The target was the bacteriocin resistance YdeI/OmpD-like protein from the Bacteroidota/Chlorobiota group.

Target sequence: MKKIVDNQELELIYKSGNGAWTYHLVIPNTADIDGTWGSLKVSGLIDDYELKEMNLAPRKEEDKIISINQEIRNAIGKTGGDKVTVTLYLHTHDRIHKNSEIFQCFEDASVLDSFKSLHKDQQNEILNDITSKKTEAKQIEQVNHHINQLLKQNS

Starting minibinder: SPLPPESVRRAREAAARARETGDAEEFFRGAARIYEEAPEEDEEAFIGILFELEFNGLREAIRYAERALQ

The two are predicted to dock like this:
């Protein structure tokens, strides 16, 4: 995980008419974080309240948002206009974690079409074999192994 | 010309399917795909849908989607 907010004081914002995000925080310096609707998760602290895998809602070219519901507000004893101390970590991975990274490797080796032609269960077995390795070096080794197997199918 | 209402129609269709199946993950993935194509003025509605789903569950997220995307 990557720390994106380090013990910063933020204002709890009230904006009537926003439904489940009437009370929210704008998370500084997050406009350039890549993500799709529902793909970004954060964990950390707001005052003494622990956040676990909360959505970081995307905004196009703007800093992103977390919603502060009534349970959280009651626990910290604060409401709109109040200052809260925030530490947040963005959930990330430091090994090959995205299937798109593996697909790019297969595309670069001209085996992506061959991979896509496999039965879905075989596709999943290959992806799991790569992603389950404990180090990037072992993941790359398995990527190359599967590239070589797929190249044999092309011949 | 004004932006087409396709994102609204597709969001309502995804909500209707989720209501029939009760499958929150299907609704989530469908909404995420529609969001990528949605015009900028629908952004706040999709933020609302996300947080309704997170805090209040599928039924409330569907109800919110039907109301907010009219």
């Amino acid at each position: 995980m990557k720390k994106i907010v380090d013990n910063q004081e933020l204002e709890l914002i009230y904006k009537s008419g926003n439904g489940a995000w009437t009370y929210h925080l704008v998370i500084p310096n997050t406009a350039d974080i890549d993500g799709t609707w529902g793909s970004l998760k954060v964990s950390g602290l707001i005052d003494d309240y622990e956040l676990k895998e909360m959505n970081l809602a995307p905004r196009k070219e703007e800093d992103k948002i977390i919603s502060i519901n009534q349970e959280i507000r009651n626990a910290i004893g604060k409401t709109g206009g109040d200052k809260v101390t925030v530490t947040l970590y963005l959930h990330t991975h430091d090994r090959i974690h995205k299937n798109s990274e593996i697909f790019q490797c297969f595309e670069d080796a001209s085996v992506l079409d061959s991979f896509k032609s496999l039965h879905k269960d075989q596709q999943n077995e290959i992806l799991n074999d790569i992603t389950s390795k404990k180090t990037e070096a072992k993941q790359i080794e398995q990527v190359n192994h599967h590239i070589n197997q797929l190249l044999k199918q092309n011949s | 010309s004004p932006l087409p209402p396709e994102s609204v129609r597709r969001a309502r269709e995804a909500a209707a399917r989720a209501r029939e199946t009760g499958d929150a993950e299907e609704f989530f993935r469908g909404a995420a795909r529609i969001y990528e194509e949605a015009p900028e003025e629908d952004e706040e509605a999709f933020i609302g849908i996300l947080f309704e789903l997170e805090f209040n569950g599928l039924r409330e997220a569907i109800r919110y989607a039907e109301r907010a995307l009219q």

All structures and binding outcomes here came from prediction, and none was measured.

The first variant carried p.Phe55Leu, and its affinity was predicted to fall sharply from that of the starting design, the initial baseline. Phe55, on the binder's third helix, had rested against target Met54, Ser67 and Asn69, whereas the leucine version could not be placed reliably. Leucine is also hydrophobic, so the site probably depended on the reach or flat face of the ring.

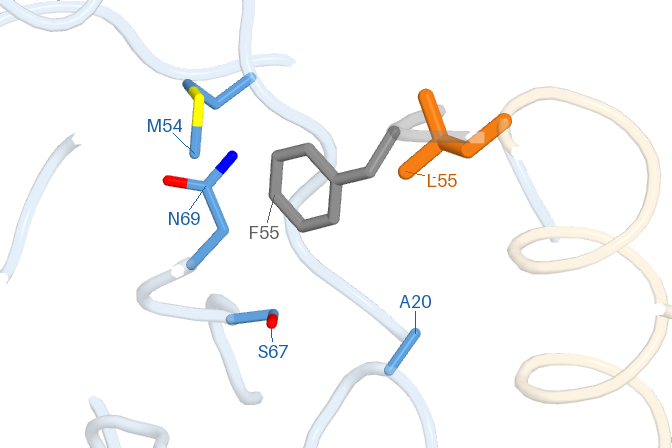
p.Phe55Leu overlaid on the baseline pose, with the old side chain gray, the new one orange, and target Met54, Ser67 and Asn69 blue. These views use one predicted model apiece and draw its polar contacts as dashes; the text counts only contacts that most of the models share.

The predicted effect of p.Tyr35Met/p.Leu50Phe on binding was strongly detrimental. Binder Tyr35, in helix 2, had touched target Trp37, Pro58 and Lys60, while binder Leu50, in helix 3, had met target Trp37, Gly38, Asn55 and Ala57. No convincing complex emerged afterward. Losing a ring on one helix or forcing one onto the other could each have spoiled the fit around the target's tryptophan.

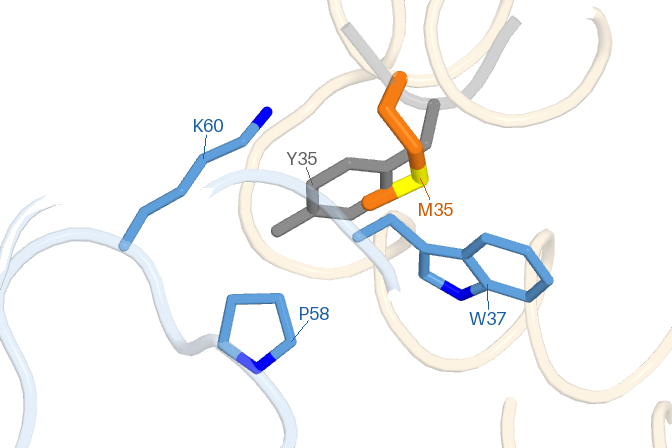
p.Tyr35Met on the baseline pose, with target Trp37, Pro58 and Lys60.

If tested, p.Phe28Ile should come out far ahead of the baseline, according to the prediction, and it was carried forward. In binder helix 2, Phe28 had contacted target Trp37 and Gly38. Isoleucine kept the Trp37 contact, and binder Tyr35 gained a backbone hydrogen bond to target Lys60. The smaller, branched side chain may have let the helix settle more comfortably against the target.

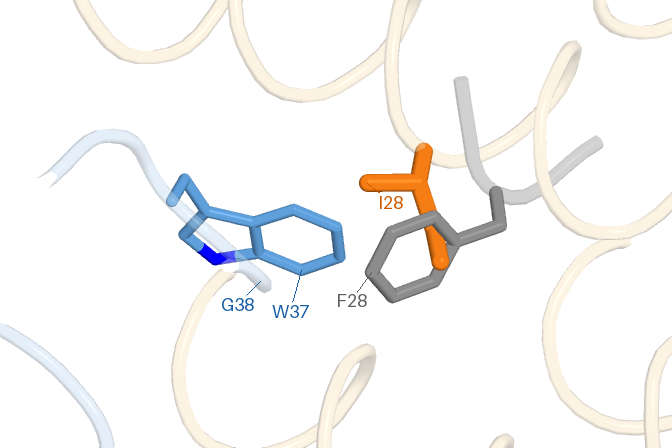
p.Phe28Ile beside target Trp37 and Gly38.

For p.Glu44Asn/p.Glu52Leu, the computed verdict was highly detrimental. Both glutamates sat in binder helix 3, where Glu44 had formed a salt bridge with target Lys15 and leaned on target Trp21, and Glu52 had touched target Ala20. The variant had no dependable binding mode. Neutral asparagine cannot preserve a salt bridge, which made it a reasonable suspect, though the leucine could also have contributed.

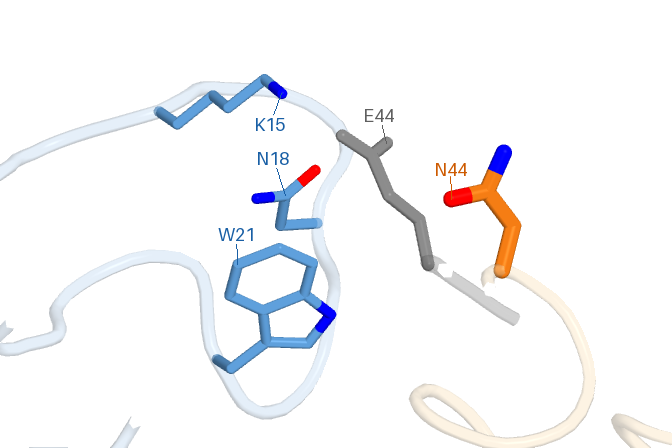
p.Glu44Asn on the baseline pose, near target Lys15, Asn18 and Trp21.

Should the binder carry p.Phe27Tyr/p.Glu43Asp, its affinity would be expected to drop steeply. Binder Phe27, in helix 2, had only grazed target Trp37. Binder Glu43, in helix 3, had lain against target Arg59 and hydrogen-bonded to the backbone of target Lys60. The new complex was too uncertain to interpret. Aspartate keeps the charge but is a carbon shorter and may have fallen short of that backbone, although the added tyrosine hydroxyl was not tested separately.

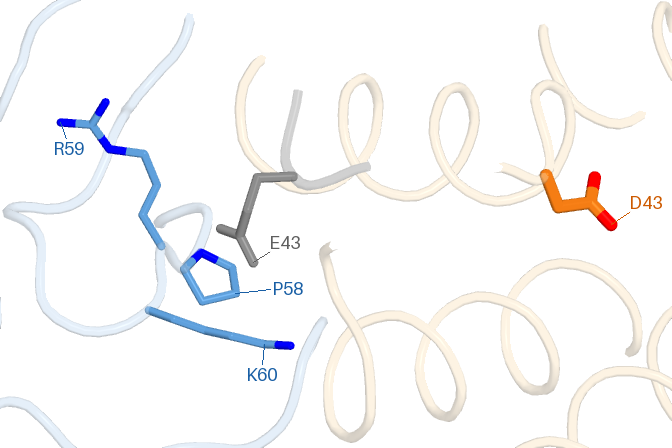
p.Glu43Asp on the baseline pose, with target Pro58, Arg59 and Lys60.

The modelled effect of p.Phe46Tyr on binding was severely unfavorable. Phe46, in binder helix 3, had pressed against target Trp37 and made a backbone hydrogen bond to it. Adding just a hydroxyl left no credible docked structure, perhaps because this snug, nonpolar spot offered it neither room nor a hydrogen-bonding partner.

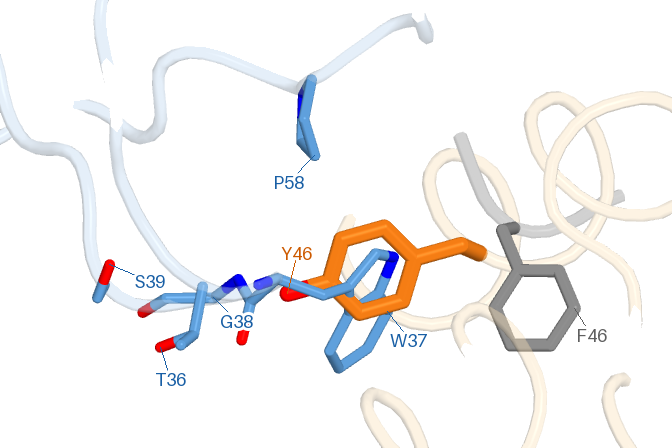
p.Phe46Tyr on the baseline pose, among target Thr36, Trp37, Gly38 and Pro58.

In a test, p.Phe51Ile/p.Phe55Gly would be predicted to finish far behind the baseline. Phe51, in binder helix 3, had nestled among target Ala20, Trp21, Asn55, Ala57, Ile65, Ile66 and Ser67, with binder Phe55 covering the adjacent patch around target Met54. Without the rings, the binder found no reliable placement. Lost packing was the likely cause, possibly compounded by glycine's tendency to destabilize helices.

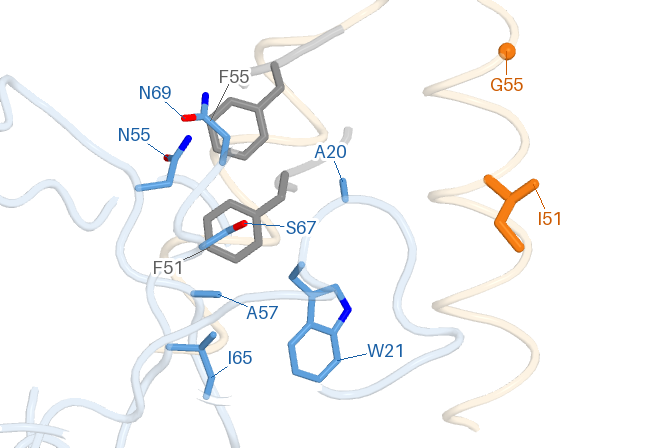
p.Phe51Ile/p.Phe55Gly on the baseline pose, facing target Trp21, Asn55, Ile65, Ser67 and Asn69.

The p.Ile28His/p.Phe46Gly variant drew a computed verdict of strongly detrimental. Binder Ile28 and Phe46 had both touched target Trp37, from different helices, and their replacements gave no trustworthy complex. Histidine is more polar than isoleucine and glycine has no side chain, so either could have undone the hydrophobic shelter around that tryptophan.

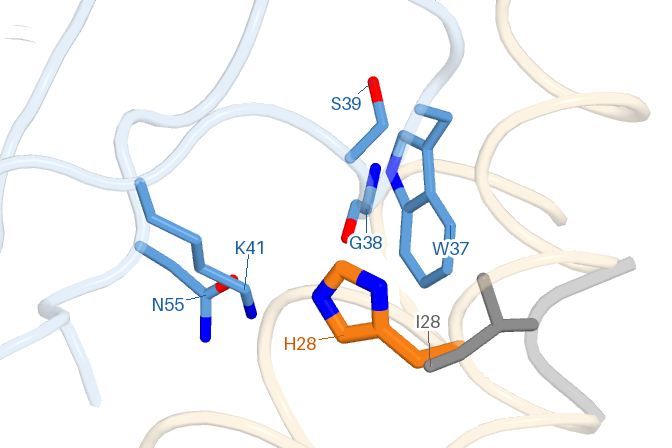
p.Ile28His on the baseline pose, near target Trp37, Gly38 and Ser39.

With p.Phe51His/p.Ala68Leu in the binder, affinity was predicted to fall a long way. Binder Ala68, in helix 4, had made no consistent target contact, whereas binder Phe51 had filled the site between target Trp21 and the neighboring strands. The variant's position on the target was unresolved. The smaller, more polar histidine ring seemed the likelier problem, but an effect of leucine on the binder's fold could not be excluded.

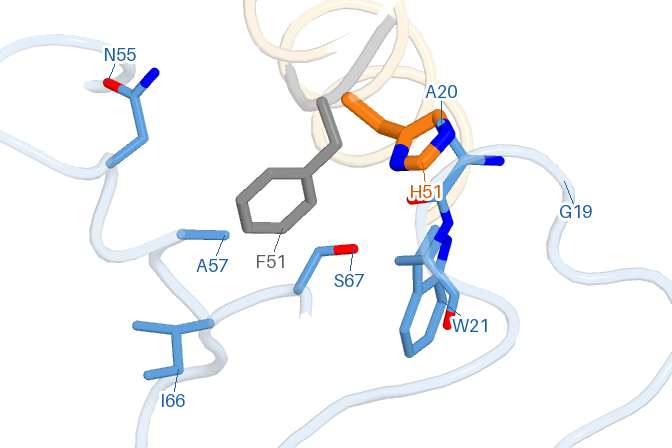
p.Phe51His on the baseline pose, with target Ala20, Trp21, Asn55 and Ser67.

The effect of p.Glu43Thr on predicted binding was very unfavorable. No well-defined complex remained to replace the contacts of binder Glu43 with target Arg59 and the Lys60 backbone. Threonine is short, uncharged and less suited to a helix. Since the aspartate variant had also shortened this side chain, insufficient reach was an explanation that fitted both.

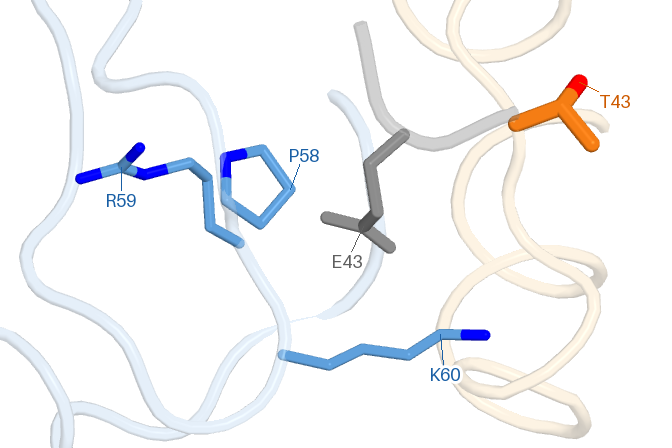
p.Glu43Thr on the baseline pose, beside target Pro58, Arg59 and Lys60.

If p.Ile28Lys/p.Phe51Tyr were tested, it would be expected to trail the baseline. Binder Lys28 did not maintain isoleucine's contact with target Trp37. Binder Tyr51 kept most of the phenylalanine's neighbors, reached target Trp37, and hydrogen-bonded to the backbone of target Asn55, Ile65 and Ser67. Binder Glu44 also gained a backbone hydrogen bond to target Trp21, and binder Tyr64 met target Gly19.

Against those gains, binder Ala31 lost its packing with target Trp37, binder Phe46 lost its backbone hydrogen bond to the same residue, and binder Tyr35 stopped packing against target Lys60. The new polar contacts apparently did not repay the cost of burying a hydroxyl or loosening the hold on the tryptophan.

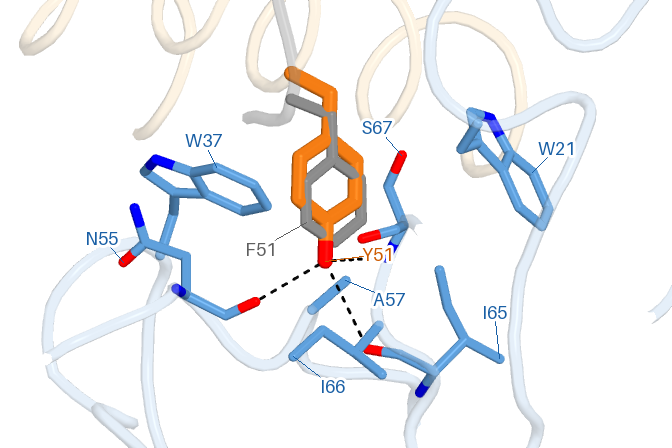
p.Phe51Tyr among target Trp21, Trp37, Asn55, Ile65 and Ser67.

The computed verdict on p.Ala31Leu/p.Tyr35Trp was beneficial, and both substitutions joined p.Phe28Ile in the baseline. In binder helix 2, Leu31 contacted target Trp37 as alanine had, but with a larger nonpolar side chain. Binder Trp35 retained tyrosine's contacts with target Trp37, Pro58 and Lys60, including the backbone hydrogen bond to Lys60, and extended to target Arg59. Fuller coverage of these target loops plausibly helped, though neither substitution could be credited alone.

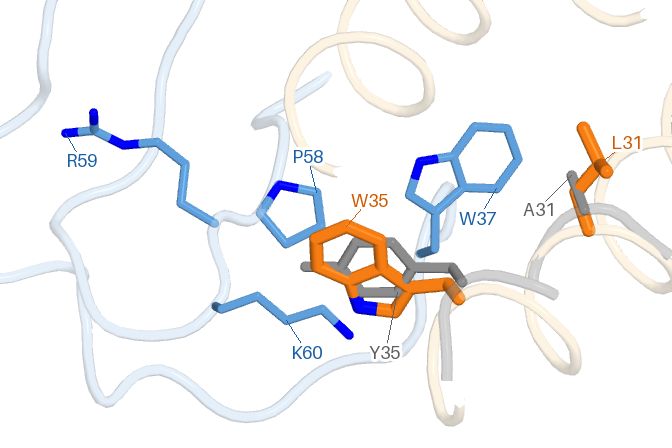
p.Ala31Leu/p.Tyr35Trp, old binder overlaid on new, with target Trp37, Pro58, Arg59 and Lys60.

Should the binder carry p.Pro4Ser/p.Ala11Leu, its affinity would be predicted to rise, and this pair was also carried forward. Neither binder position, 4 in a loop or 11 in helix 1, touched the target consistently before or after. In this comparison, binder Phe55 gained contact with target Met54 and binder Ile28 lost contact with target Gly38, but both contacts came and went between models. The interface did not clearly explain the gain, which may have arisen within the binder's own fold.

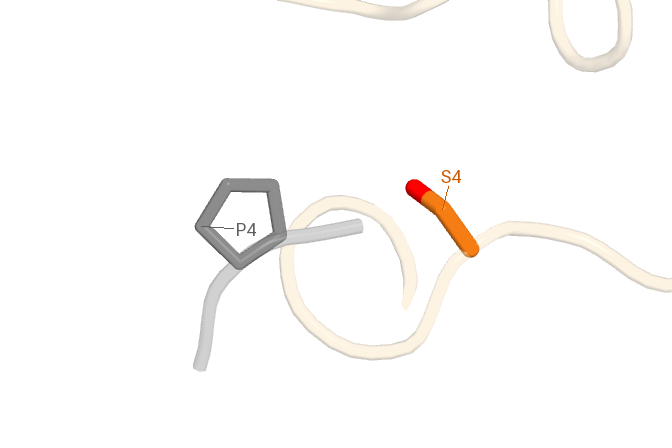
p.Pro4Ser, old binder overlaid on new, with no target residue close enough to draw.

The predicted effect of p.Glu60Ala on binding was roughly neutral, and the baseline kept its glutamate. This position in binder helix 4 had no lasting contact with the target as either residue, which probably explained why removing its charge mattered so little.

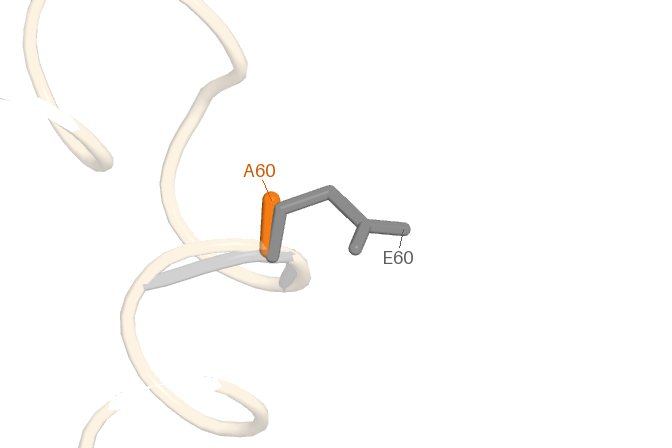
p.Glu60Ala, old binder overlaid on new, with no target residue in drawing range.

If tested, p.Phe51Asp/p.Glu54Asp should land far behind the baseline, going by the prediction. Binder Glu54, in helix 3, had lain along target Met54 and Asn55 and hydrogen-bonded to the latter's backbone, next to the site filled by binder Phe51. The variant could not be docked with confidence. Replacing a well-enclosed ring with a small carboxylate was probably costly, and the shorter Asp54 may also have missed its backbone partner.

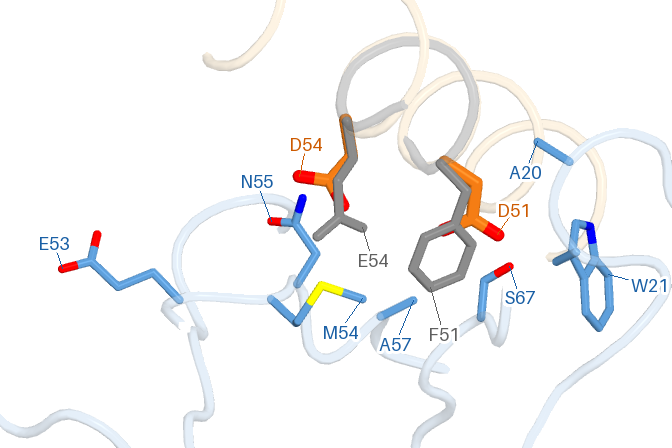
p.Phe51Asp/p.Glu54Asp on the baseline pose, with target Trp21, Met54, Asn55 and Ser67.

For p.Phe51Tyr on its own, the computed verdict was strongly detrimental. The broad packing of binder Phe51 against target Trp21 and the strands gave way to an uncertain complex, suggesting that the site accommodated a hydroxyl poorly. Tyrosine had found hydrogen bonds there when paired with p.Ile28Lys on an earlier baseline, so the size of the penalty may have depended on the surrounding binder residues. It came out behind in both settings.

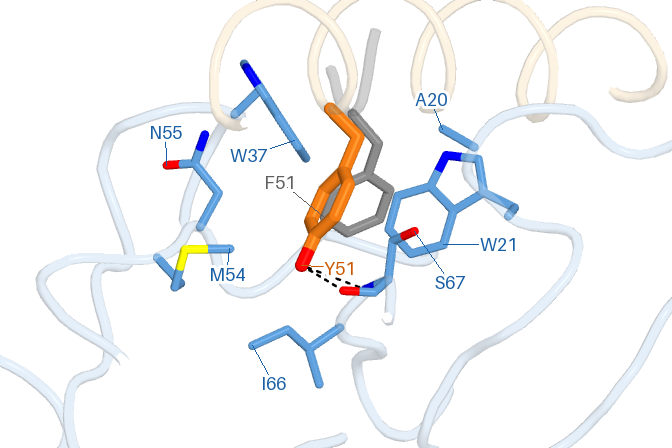
p.Phe51Tyr near target Ala20, Trp21, Trp37, Asn55 and Ser67.

Were the binder to carry p.Ala32Thr, its modelled affinity would fall sharply. Ala32, in binder helix 2, had sat against target Trp37. Threonine kept that contact, added target Thr36 and hydrogen-bonded to the Trp37 backbone, while binder Glu40 lost its packing against target Lys60. These contacts did not readily explain so large a loss. A beta-branched side chain may have crowded the site or strained the helix.

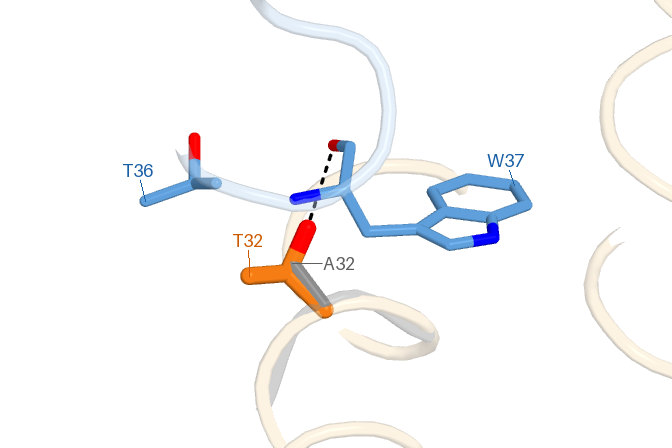
p.Ala32Thr beside target Thr36 and Trp37.

The effect of p.Leu31Trp/p.Glu36Thr on binding was predicted to be heavily detrimental. In binder helix 2, Leu31 had rested on target Trp37, and Glu36 had only brushed target Lys60. No reliable arrangement was found for the variant. Position 31 had accepted alanine and leucine, but an indole may have exceeded the available space, and threonine may separately have weakened the helix.

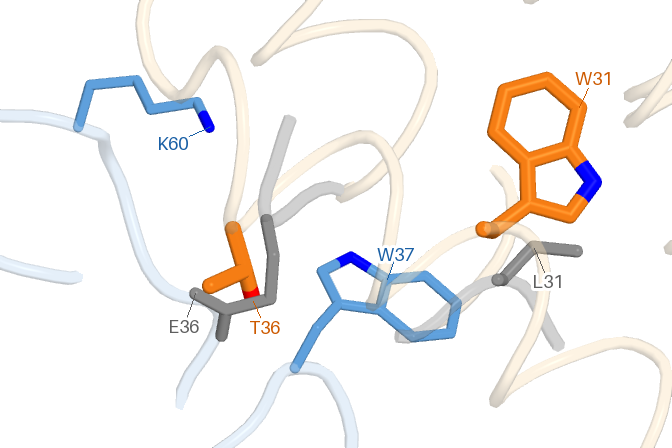
p.Leu31Trp/p.Glu36Thr on the baseline pose, with target Trp37 and Lys60.

The best design overall was p.Pro4Ser/p.Ala11Leu/p.Phe28Ile/p.Ala31Leu/p.Tyr35Trp. It had a confidently modelled interface and was predicted to bind far better than the starting design.

Final sequence: SPLSPESVRRLREAAARARETGDAEEFIRGLARIWEEAPEEDEEAFIGILFELEFNGLREAIRYAERALQ

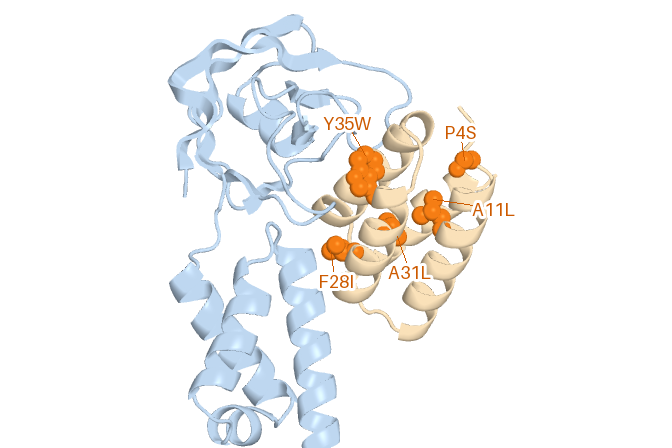
The whole final complex, with the target pale blue, the binder pale orange and the side chains that differ from the start as orange spheres.

For this target, the predictions favored a closely fitted nonpolar pocket around target Trp37, built from binder Ile28, Leu31, Ala32, Trp35, Phe46 and Leu50. Size mattered in both directions. Isoleucine was preferred to phenylalanine at 28 and alanine to threonine at 32, yet the larger Leu31 and Trp35 helped as a pair. Across the target's strands and nearby loops, the predictions favored plain phenylalanine rings at binder positions 51 and 55.

Around the edges, they favored keeping the binder's glutamates: Glu43 for the backbone of target Lys60, Glu44 for target Lys15, and Glu54 for the backbone of target Asn55, although only Glu43 was changed in isolation. Away from the interface, binder Ser4 and Leu11 were favored together for reasons that remained unclear.

The predictions argued against hydroxyls on binder rings 46 and 51, against shortening the side chains at 43 or 55, and, on evidence from paired substitutions only, against polar residues at 28, smaller ones at 51 or tryptophan at 31. Extra hydrogen bonds were a poor guide by themselves, since variants that gained them could still lose predicted affinity.